Scientist: The target is a bacterial Hedgehog/Intein (Hint) domain-containing protein: MYSIQTQCPRVSGSPLVLARRSSSLAVLQGELRFSEGHRLVVREYLNADSNGVFIRRYSYEILRGQEKVTWFDSQPHPDAPDLASTHPHHRHIPPDIKHNRVPAPEISFASPNLERIVAEVDRLTHTHGAR

The starting minibinder is: LPPYYKNADFVVRIPETMLGQIPFVFGNIVKLQEALENDDVEKAKEVARKFKEKPYIYNQFPEEQRKVIDEIIAQ

In silico complex, binder last:
């Protein structure tokens, strides 16, 4: 069986756009397209202060075709003790993806996430393609 | 400095190859705007040159914004 575990070329997608909303707030949004019908939909709110740039909140949705495969978001759920270890960071996973939230230790407000999230989408496309 | 610089709405494309550059891009947009608001011409030129010195970033700005960057440098 031929493996495509090496780099799969990403399908060209719409670029992300960084747009300033106020003197110290910007929104990064758009969609990156991958092979095997995968897409990454990005919304990231960035702040700048005297110490540098940080993420205020985000949503990273990974889709295949019309189906959400998984997503990460920072909506607080303070009444969910199972999420407390990475609060407010969490990931939605199947089954019942709208309600099935788990901790997301790989995500930060203090450092960039997107290179890591892109690597996760690449991994999912390779796993899907290797079947 | 023309007053329209202070009202410039900086919108920049971020290709996948620039994901690691987002802090540089946004941080320097904020510094540039702060310099313009304070009429700090030398700081505004300094920051604008940082964008110009990186063509792969500079080219992601829309033409109108590239013109603003160039005009600031020429001050």
């Amino acid at each position: 069986m031929y493996s495509i575990q090496t780099q799969c070329p990403r399908v060209s997608g719409s670029p992300l756009v960084l747009a300033r909303r106020s003197s110290s707030l910007a929104v990064l949004q758009g969609e990156l397209r991958f092979s095997e019908g995968h897409r990454l939909v990005v919304r990231e709110y960035l702040n700048a202060d005297s110490n540098g740039v940080f993420i205020r909140r985000y949503s990273y949705e990974i889709l295949r075709g019309q189906e959400k495969v998984t997503w990460f978001d920072s909506q607080p759920h303070p009444d969910a003790p199972d999420l407390a270890s990475t609060h407010p960071h969490h990931r939605h996973i199947p089954p019942d993806i709208k309600h099935n939230r788990v901790p997301a230790p790989e995500i930060s407000f203090a450092s960039p996430n997107l290179e890591r999230i892109v690597a996760e989408v690449d991994r999912l496309t390779h796993t899907h393609g290797a079947r | 400095l023309p007053p329209y610089y202070k009202n410039a709405d900086f919108v920049v494309r971020i290709p996948e190859t620039m994901l690691g550059q987002i802090p540089f891009v946004f941080g320097n947009i904020v510094k540039l705007q702060e310099a313009l608001e304070n009429d700090d011409v030398e700081k505004a030129k300094e920051v604008a040159r940082k964008f110009k010195e990186k063509p792969y970033i500079y080219n992601q700005f829309p033409e109108e914004q590239r013109k603003v960057i160039d005009e600031i440098i020429a001050q």

Colleague: All structures and binding effects here come from a prediction model, not from laboratory tests.

Scientist: Take binder changes A8S/F10W. Both old residues hydrogen-bond through their backbones to target R20. Is the predicted effect enhancing, neutral or detrimental?

Colleague: Enhancing, so this becomes the reference. W10 keeps its backbone bond and also lies against R20, while S8 and binder Q33 lose their bonds to it. A broad aromatic ring plausibly suits arginine, though the changes aren't separated.

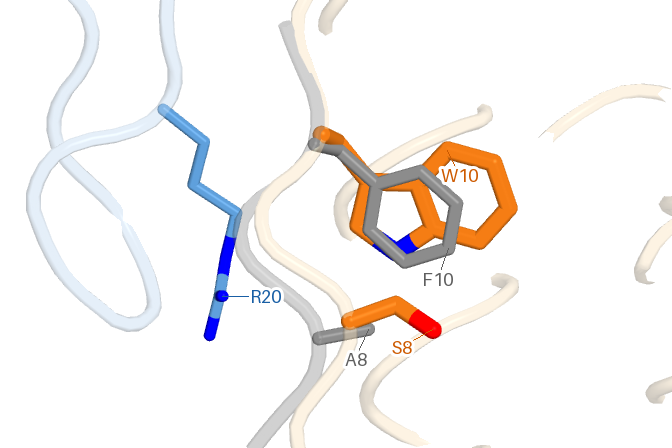
A8S/F10W near target R20, with old side chains gray, new ones orange and target residues blue. Here and below, any dashes link polar atoms that lie close in one sampled model; the text follows the consensus of the predictions, so the two can differ.

Scientist: In E16S/L19A/V25S, L19 rests on target L114, E16 grazes target R10 and V118, and V25 grazes target L18. True or false: predicted binding changes very little from the reference.

Colleague: False; it deteriorates sharply, and no reliable bound arrangement emerges. Shrinking all three side chains may strip away too much nonpolar surface.

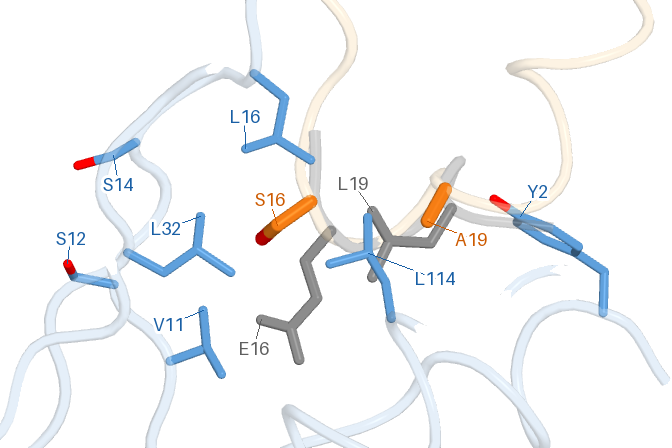
E16S and L19A, with target residues including L16, L32 and L114.

Scientist: Binder R13 touches target P15, L19 touches L114, and P23 touches P112. After R13L/L19V/P23L, is binding expected to be more or less avid?

Colleague: Less avid, it seems. L23 adds target V53, F54 and S111, and V19 adds E115, but L13 leaves P15 and binder V12 stops packing against target L18. Disturbing the binder's strand may outweigh the gains.

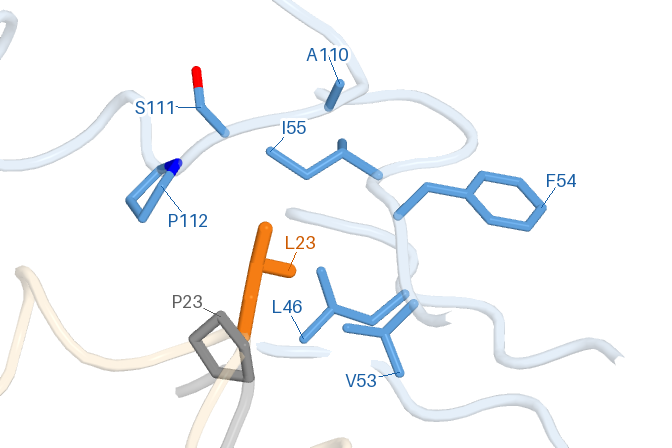
P23L, with target V53, F54, S111 and P112.

Scientist: Binder V11 sits against target A19, V25 brushes L18, and Q33 meets R20. Is modelled binding preserved, improved or reduced following V11D/V25I/Q33E?

Colleague: Greatly reduced. E33 forms a salt bridge with target R20, but binder W10 loses its packing and backbone bond there. D11 lies against target V17 and A19, nonpolar neighbours that probably suit a charge poorly.

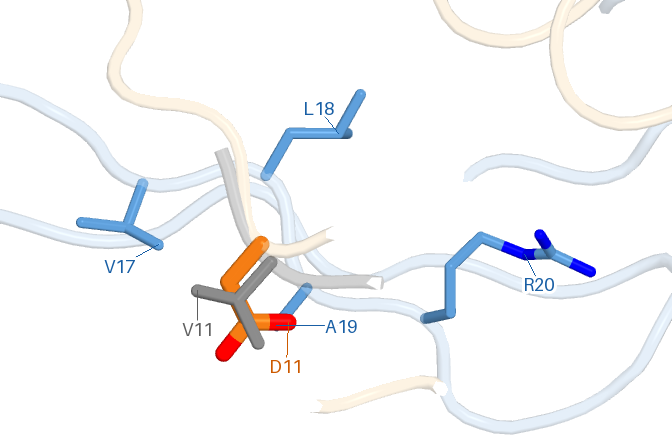
V11D, with target V17, L18, A19 and R20.

Scientist: Binder V12 pairs backbones with target L18 and packs against it; Y56 has no lasting target contact. Up, down or flat: predicted binding after V12Y/Y56E?

Colleague: Far down. Y12 keeps the backbone bond but not the packing, and binder W10 and I14 lose packing on target R20 and L28. Tyrosine may be too bulky here, though E56 could also unsettle the binder's fold.

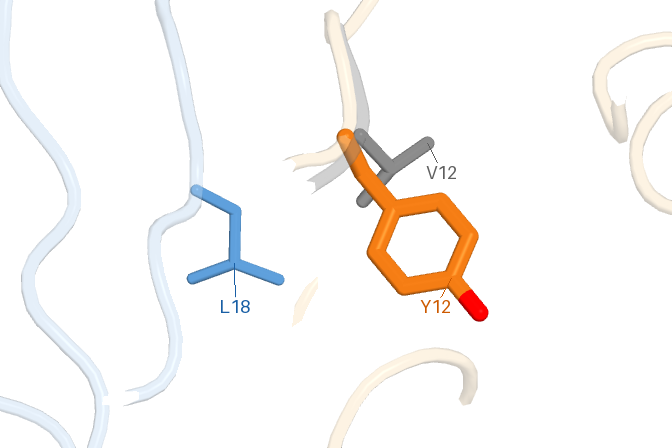
V12Y beside target L18.

Scientist: F26M/Y56L: good idea or bad for predicted binding? Y56 is off the interface, while F26 spans target S24 to A26, L46 to A48, and V53.

Colleague: Neither, really; it holds steady, and the reference stays. M26 gives up target S24 and A48 but keeps the rest. A long, flexible, nonpolar side chain apparently can stand in for the ring.

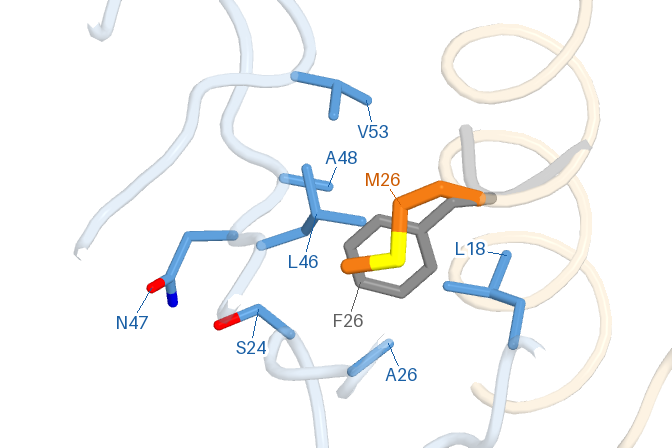
F26M, with target S24, A26, L46, N47, A48 and V53.

Scientist: How would you classify the computed effect of W10F/R49K/Q65N? Of these, only W10 steadily engages the target, at R20.

Colleague: Detrimental. F10 merely skims target L18, A19 and R20, without the backbone bond. That supports tryptophan's part in the earlier gain, although the other changes could contribute.

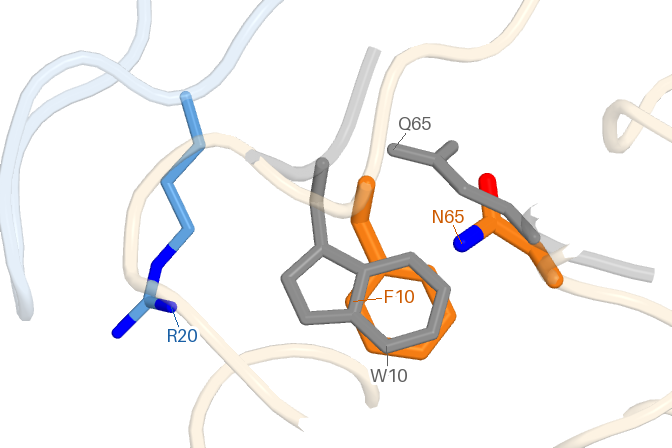
W10F and Q65N, with target R20.

Scientist: Binder I22 leans on target L28, and I29 just reaches R20. True or false: I22T/I29R leaves predicted binding about the same.

Colleague: False; it falls steeply, with no convincing complex. R29 might repel target R20, and T22 offers less nonpolar surface, but this mutant can't distinguish those explanations.

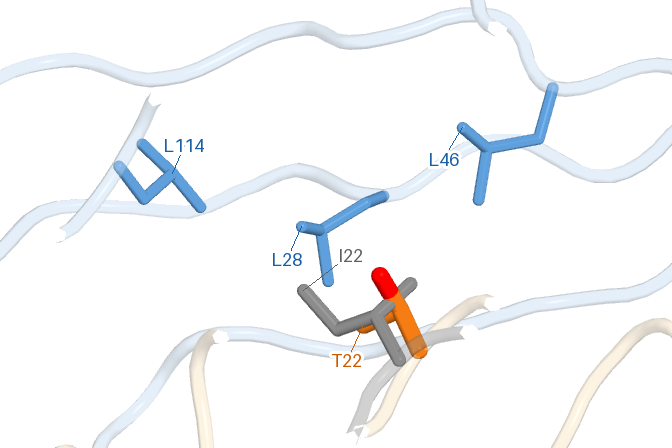
I22T, with target L28, L46 and L114.

Scientist: Binder R13 contacts target P15. I14 pairs backbones with target L16 and nestles among L16, L18 and L28. Does R13W/I14A bind more or less avidly in the model?

Colleague: Much less avidly. W13 shifts to target V17, while A14 keeps L16 but loses L18 and L28. Alanine probably leaves that hydrophobic patch underfilled.

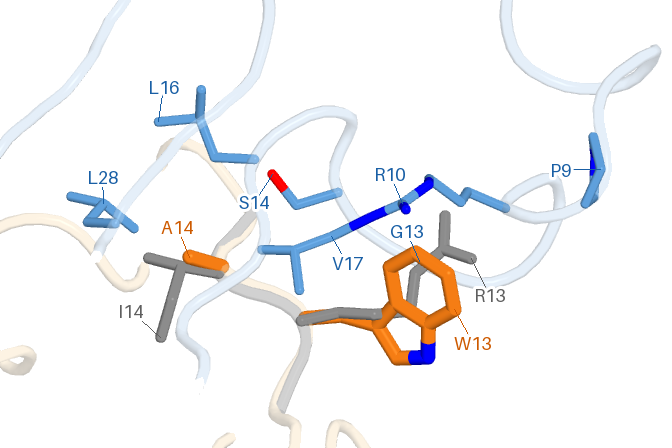
R13W/I14A, with target residues including L16, V17 and L28.

Scientist: With L19A/Y56F, L19 starts against target L114, and Y56 makes no steady contact. Is predicted binding preserved, improved or reduced?

Colleague: Strongly reduced. A19 still touches L114 and F56 stays off the target, so contacts alone don't explain it. Both mutants with A19 fare badly, suggesting leucine's bulk matters.

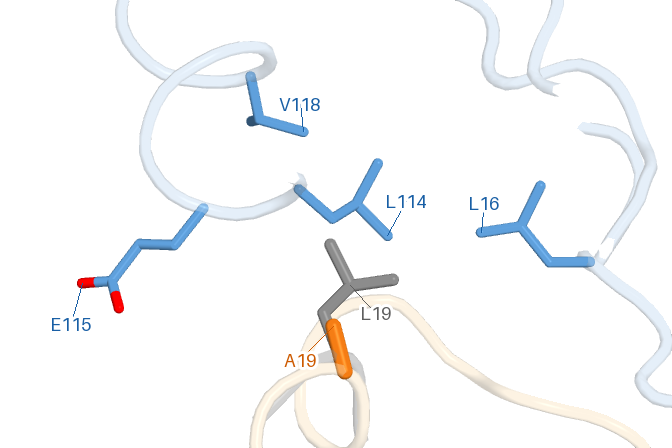
L19A, with target L16, L114, E115 and V118.

Scientist: Binder V30 touches target A48, and P55 is away from the interface. Does V30R/P55V send modelled binding up, down or nowhere?

Colleague: Down. R30 keeps A48 and adds a hydrogen bond to target S23's backbone, so the contacts offer no clear cause. Replacing the proline might affect the binder's own helix.

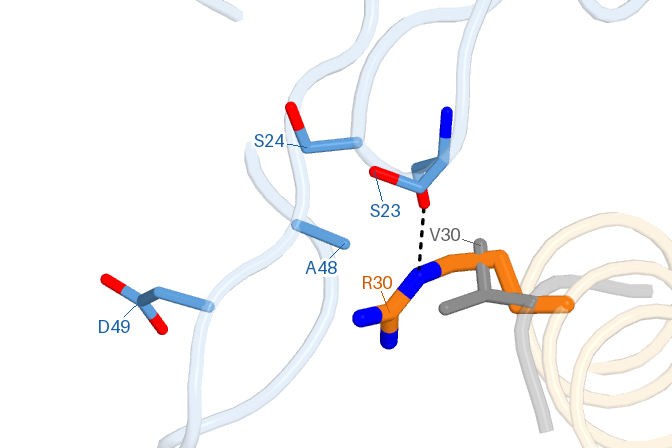
V30R, with target S23, S24, A48 and D49.

Scientist: Is V12L/R13L/E16D a good or bad idea, by prediction? V12 holds target L18, R13 meets P15, and E16 lightly touches R10 and V118.

Colleague: Bad; binding drops a long way. D16 gains a salt bridge with target R10 and L13 keeps P15, but L12 retains only its backbone bond to L18. Tyrosine lost that packing too, so compact, strand-favoring valine may fit best.

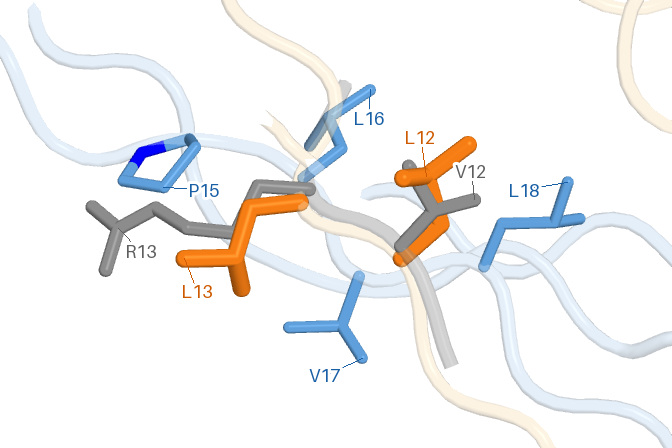
V12L and R13L, with target P15, L16, V17 and L18.

Scientist: Binder D9 has no stable target contact, and P23 rests on target P112. Is D9P/P23F predicted to be enhancing, neutral or detrimental?

Colleague: Enhancing; it replaces the reference. F23 reaches target L46, V53 to I55, and A110 to P112, and binder I22 gains L46. The ring likely fills a largely nonpolar pocket that proline couldn't. P9 only grazes target R20, but might help by stiffening its loop.

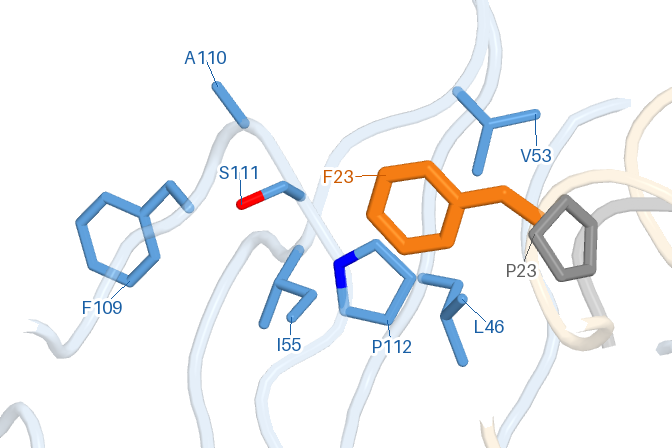
P23F, with target L46, V53, I55, A110, S111 and P112.

Scientist: F23 now occupies that pocket, F26 covers the patch around target A26 and L46, and E16 brushes V118. True or false: E16L/F23I/F26V hardly alters expected binding.

Colleague: False; it deteriorates greatly. I23 retains just target V53, S111 and P112, and V26 touches only L18 and L46. L16 finds target I4, V11 and L32, but that apparently can't offset replacing both rings with shorter, branched side chains.

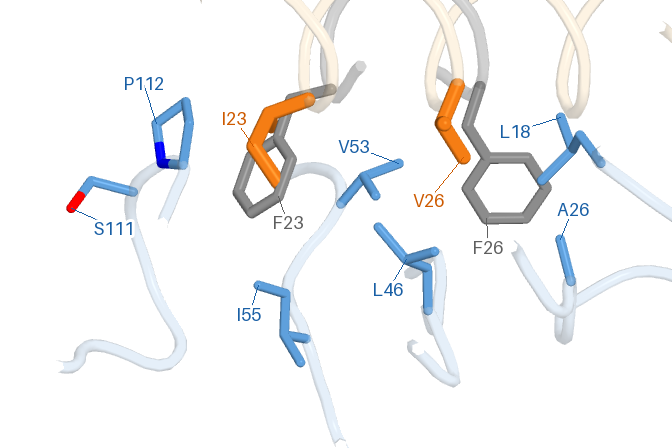
F23I and F26V, with target L18, L46, V53, S111 and P112.

Scientist: Binder V11 now skims target V17 to A19, I14 grips L16, L18 and L28, and F26 covers its usual patch. After V11Y/I14A/F26W, is predicted binding more or less avid?

Colleague: Far less, with no dependable binding geometry. A14 appeared in another large decline, making it a suspect, but Y11 or W26 could also crowd the interface.

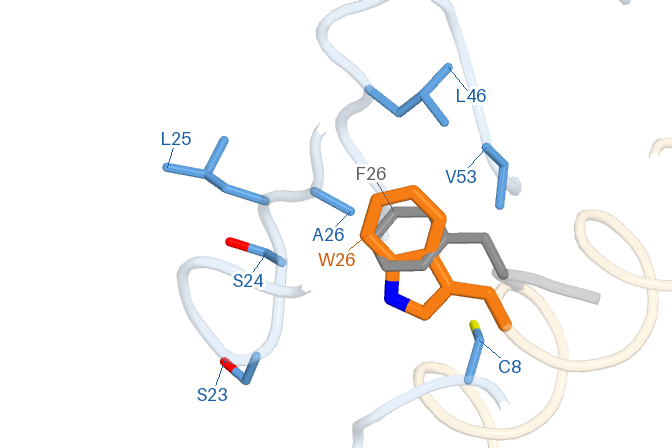
F26W, with target S24, L25, A26, L46 and V53.

Scientist: Binder P3 and P15 lack steady target contacts, while I22 lies against target L28 and L46. Does P3E/P15T/I22T preserve, improve or reduce computed binding?

Colleague: It improves it, becoming the reference. T22 only lightly touches target L18, L28, L46 and P112, E3 and T15 stay off the target, and binder F26 gains target L18. These contacts don't clearly explain the gain; removing prolines might relax the backbone. Threonine is tolerated here, which points toward R29 in the earlier I22T/I29R decline, though the background differs.

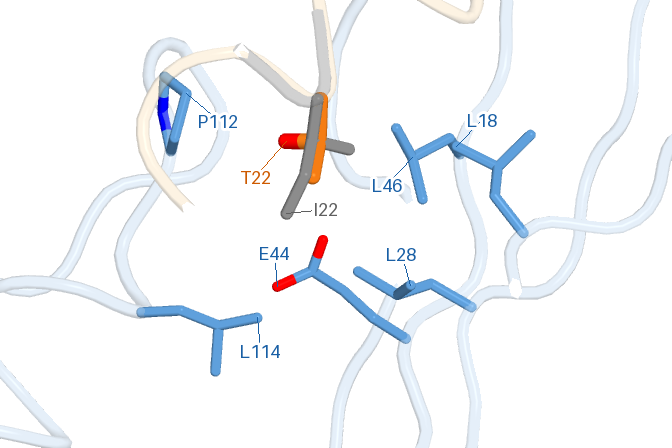
I22T, with target L18, L28, L46 and P112.

Scientist: Which design is best overall?

Colleague: That one, carrying P3E/A8S/D9P/F10W/P15T/I22T/P23F. It has a confidently modelled interface and is predicted to bind far better than the start: LPEYYKNSPWVVRITETMLGQTFFVFGNIVKLQEALENDDVEKAKEVARKFKEKPYIYNQFPEEQRKVIDEIIAQ

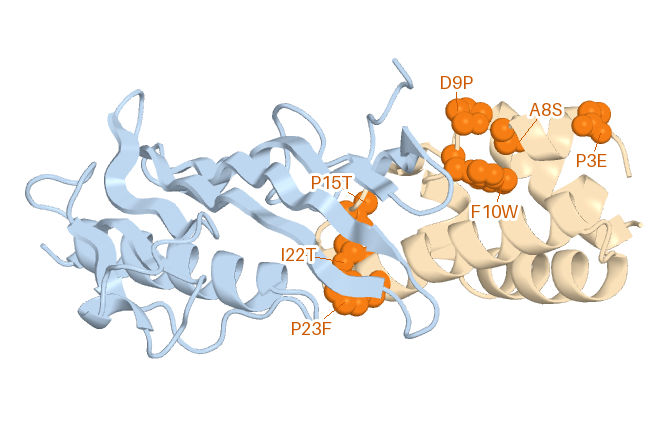
The final complex, with the target pale blue, the binder pale orange and changed side chains as orange spheres.

Scientist: What does this target want from a binder?

Colleague: The predictions favor a strand-like segment whose positions 10, 12 and 14 pair backbones with target R20, L18 and L16. Its side chains matter too: tryptophan at 10 against R20, valine at 12 against L18, and isoleucine at 14 reaching L28. They favor leucine at binder 19 against target L114 and V118, phenylalanine at 23 between target V53 and P112, and phenylalanine or methionine at 26 over target A26 and L46.

They disfavor shrinking 14 or 19 to alanine, enlarging 12, putting short branched residues at both 23 and 26, and introducing aspartate at 11 or arginine at 29, though each comes bundled with other changes. An added salt bridge or hydrogen bond doesn't rescue the mutants that lose nonpolar packing, so the predictions favor preserving that fit first.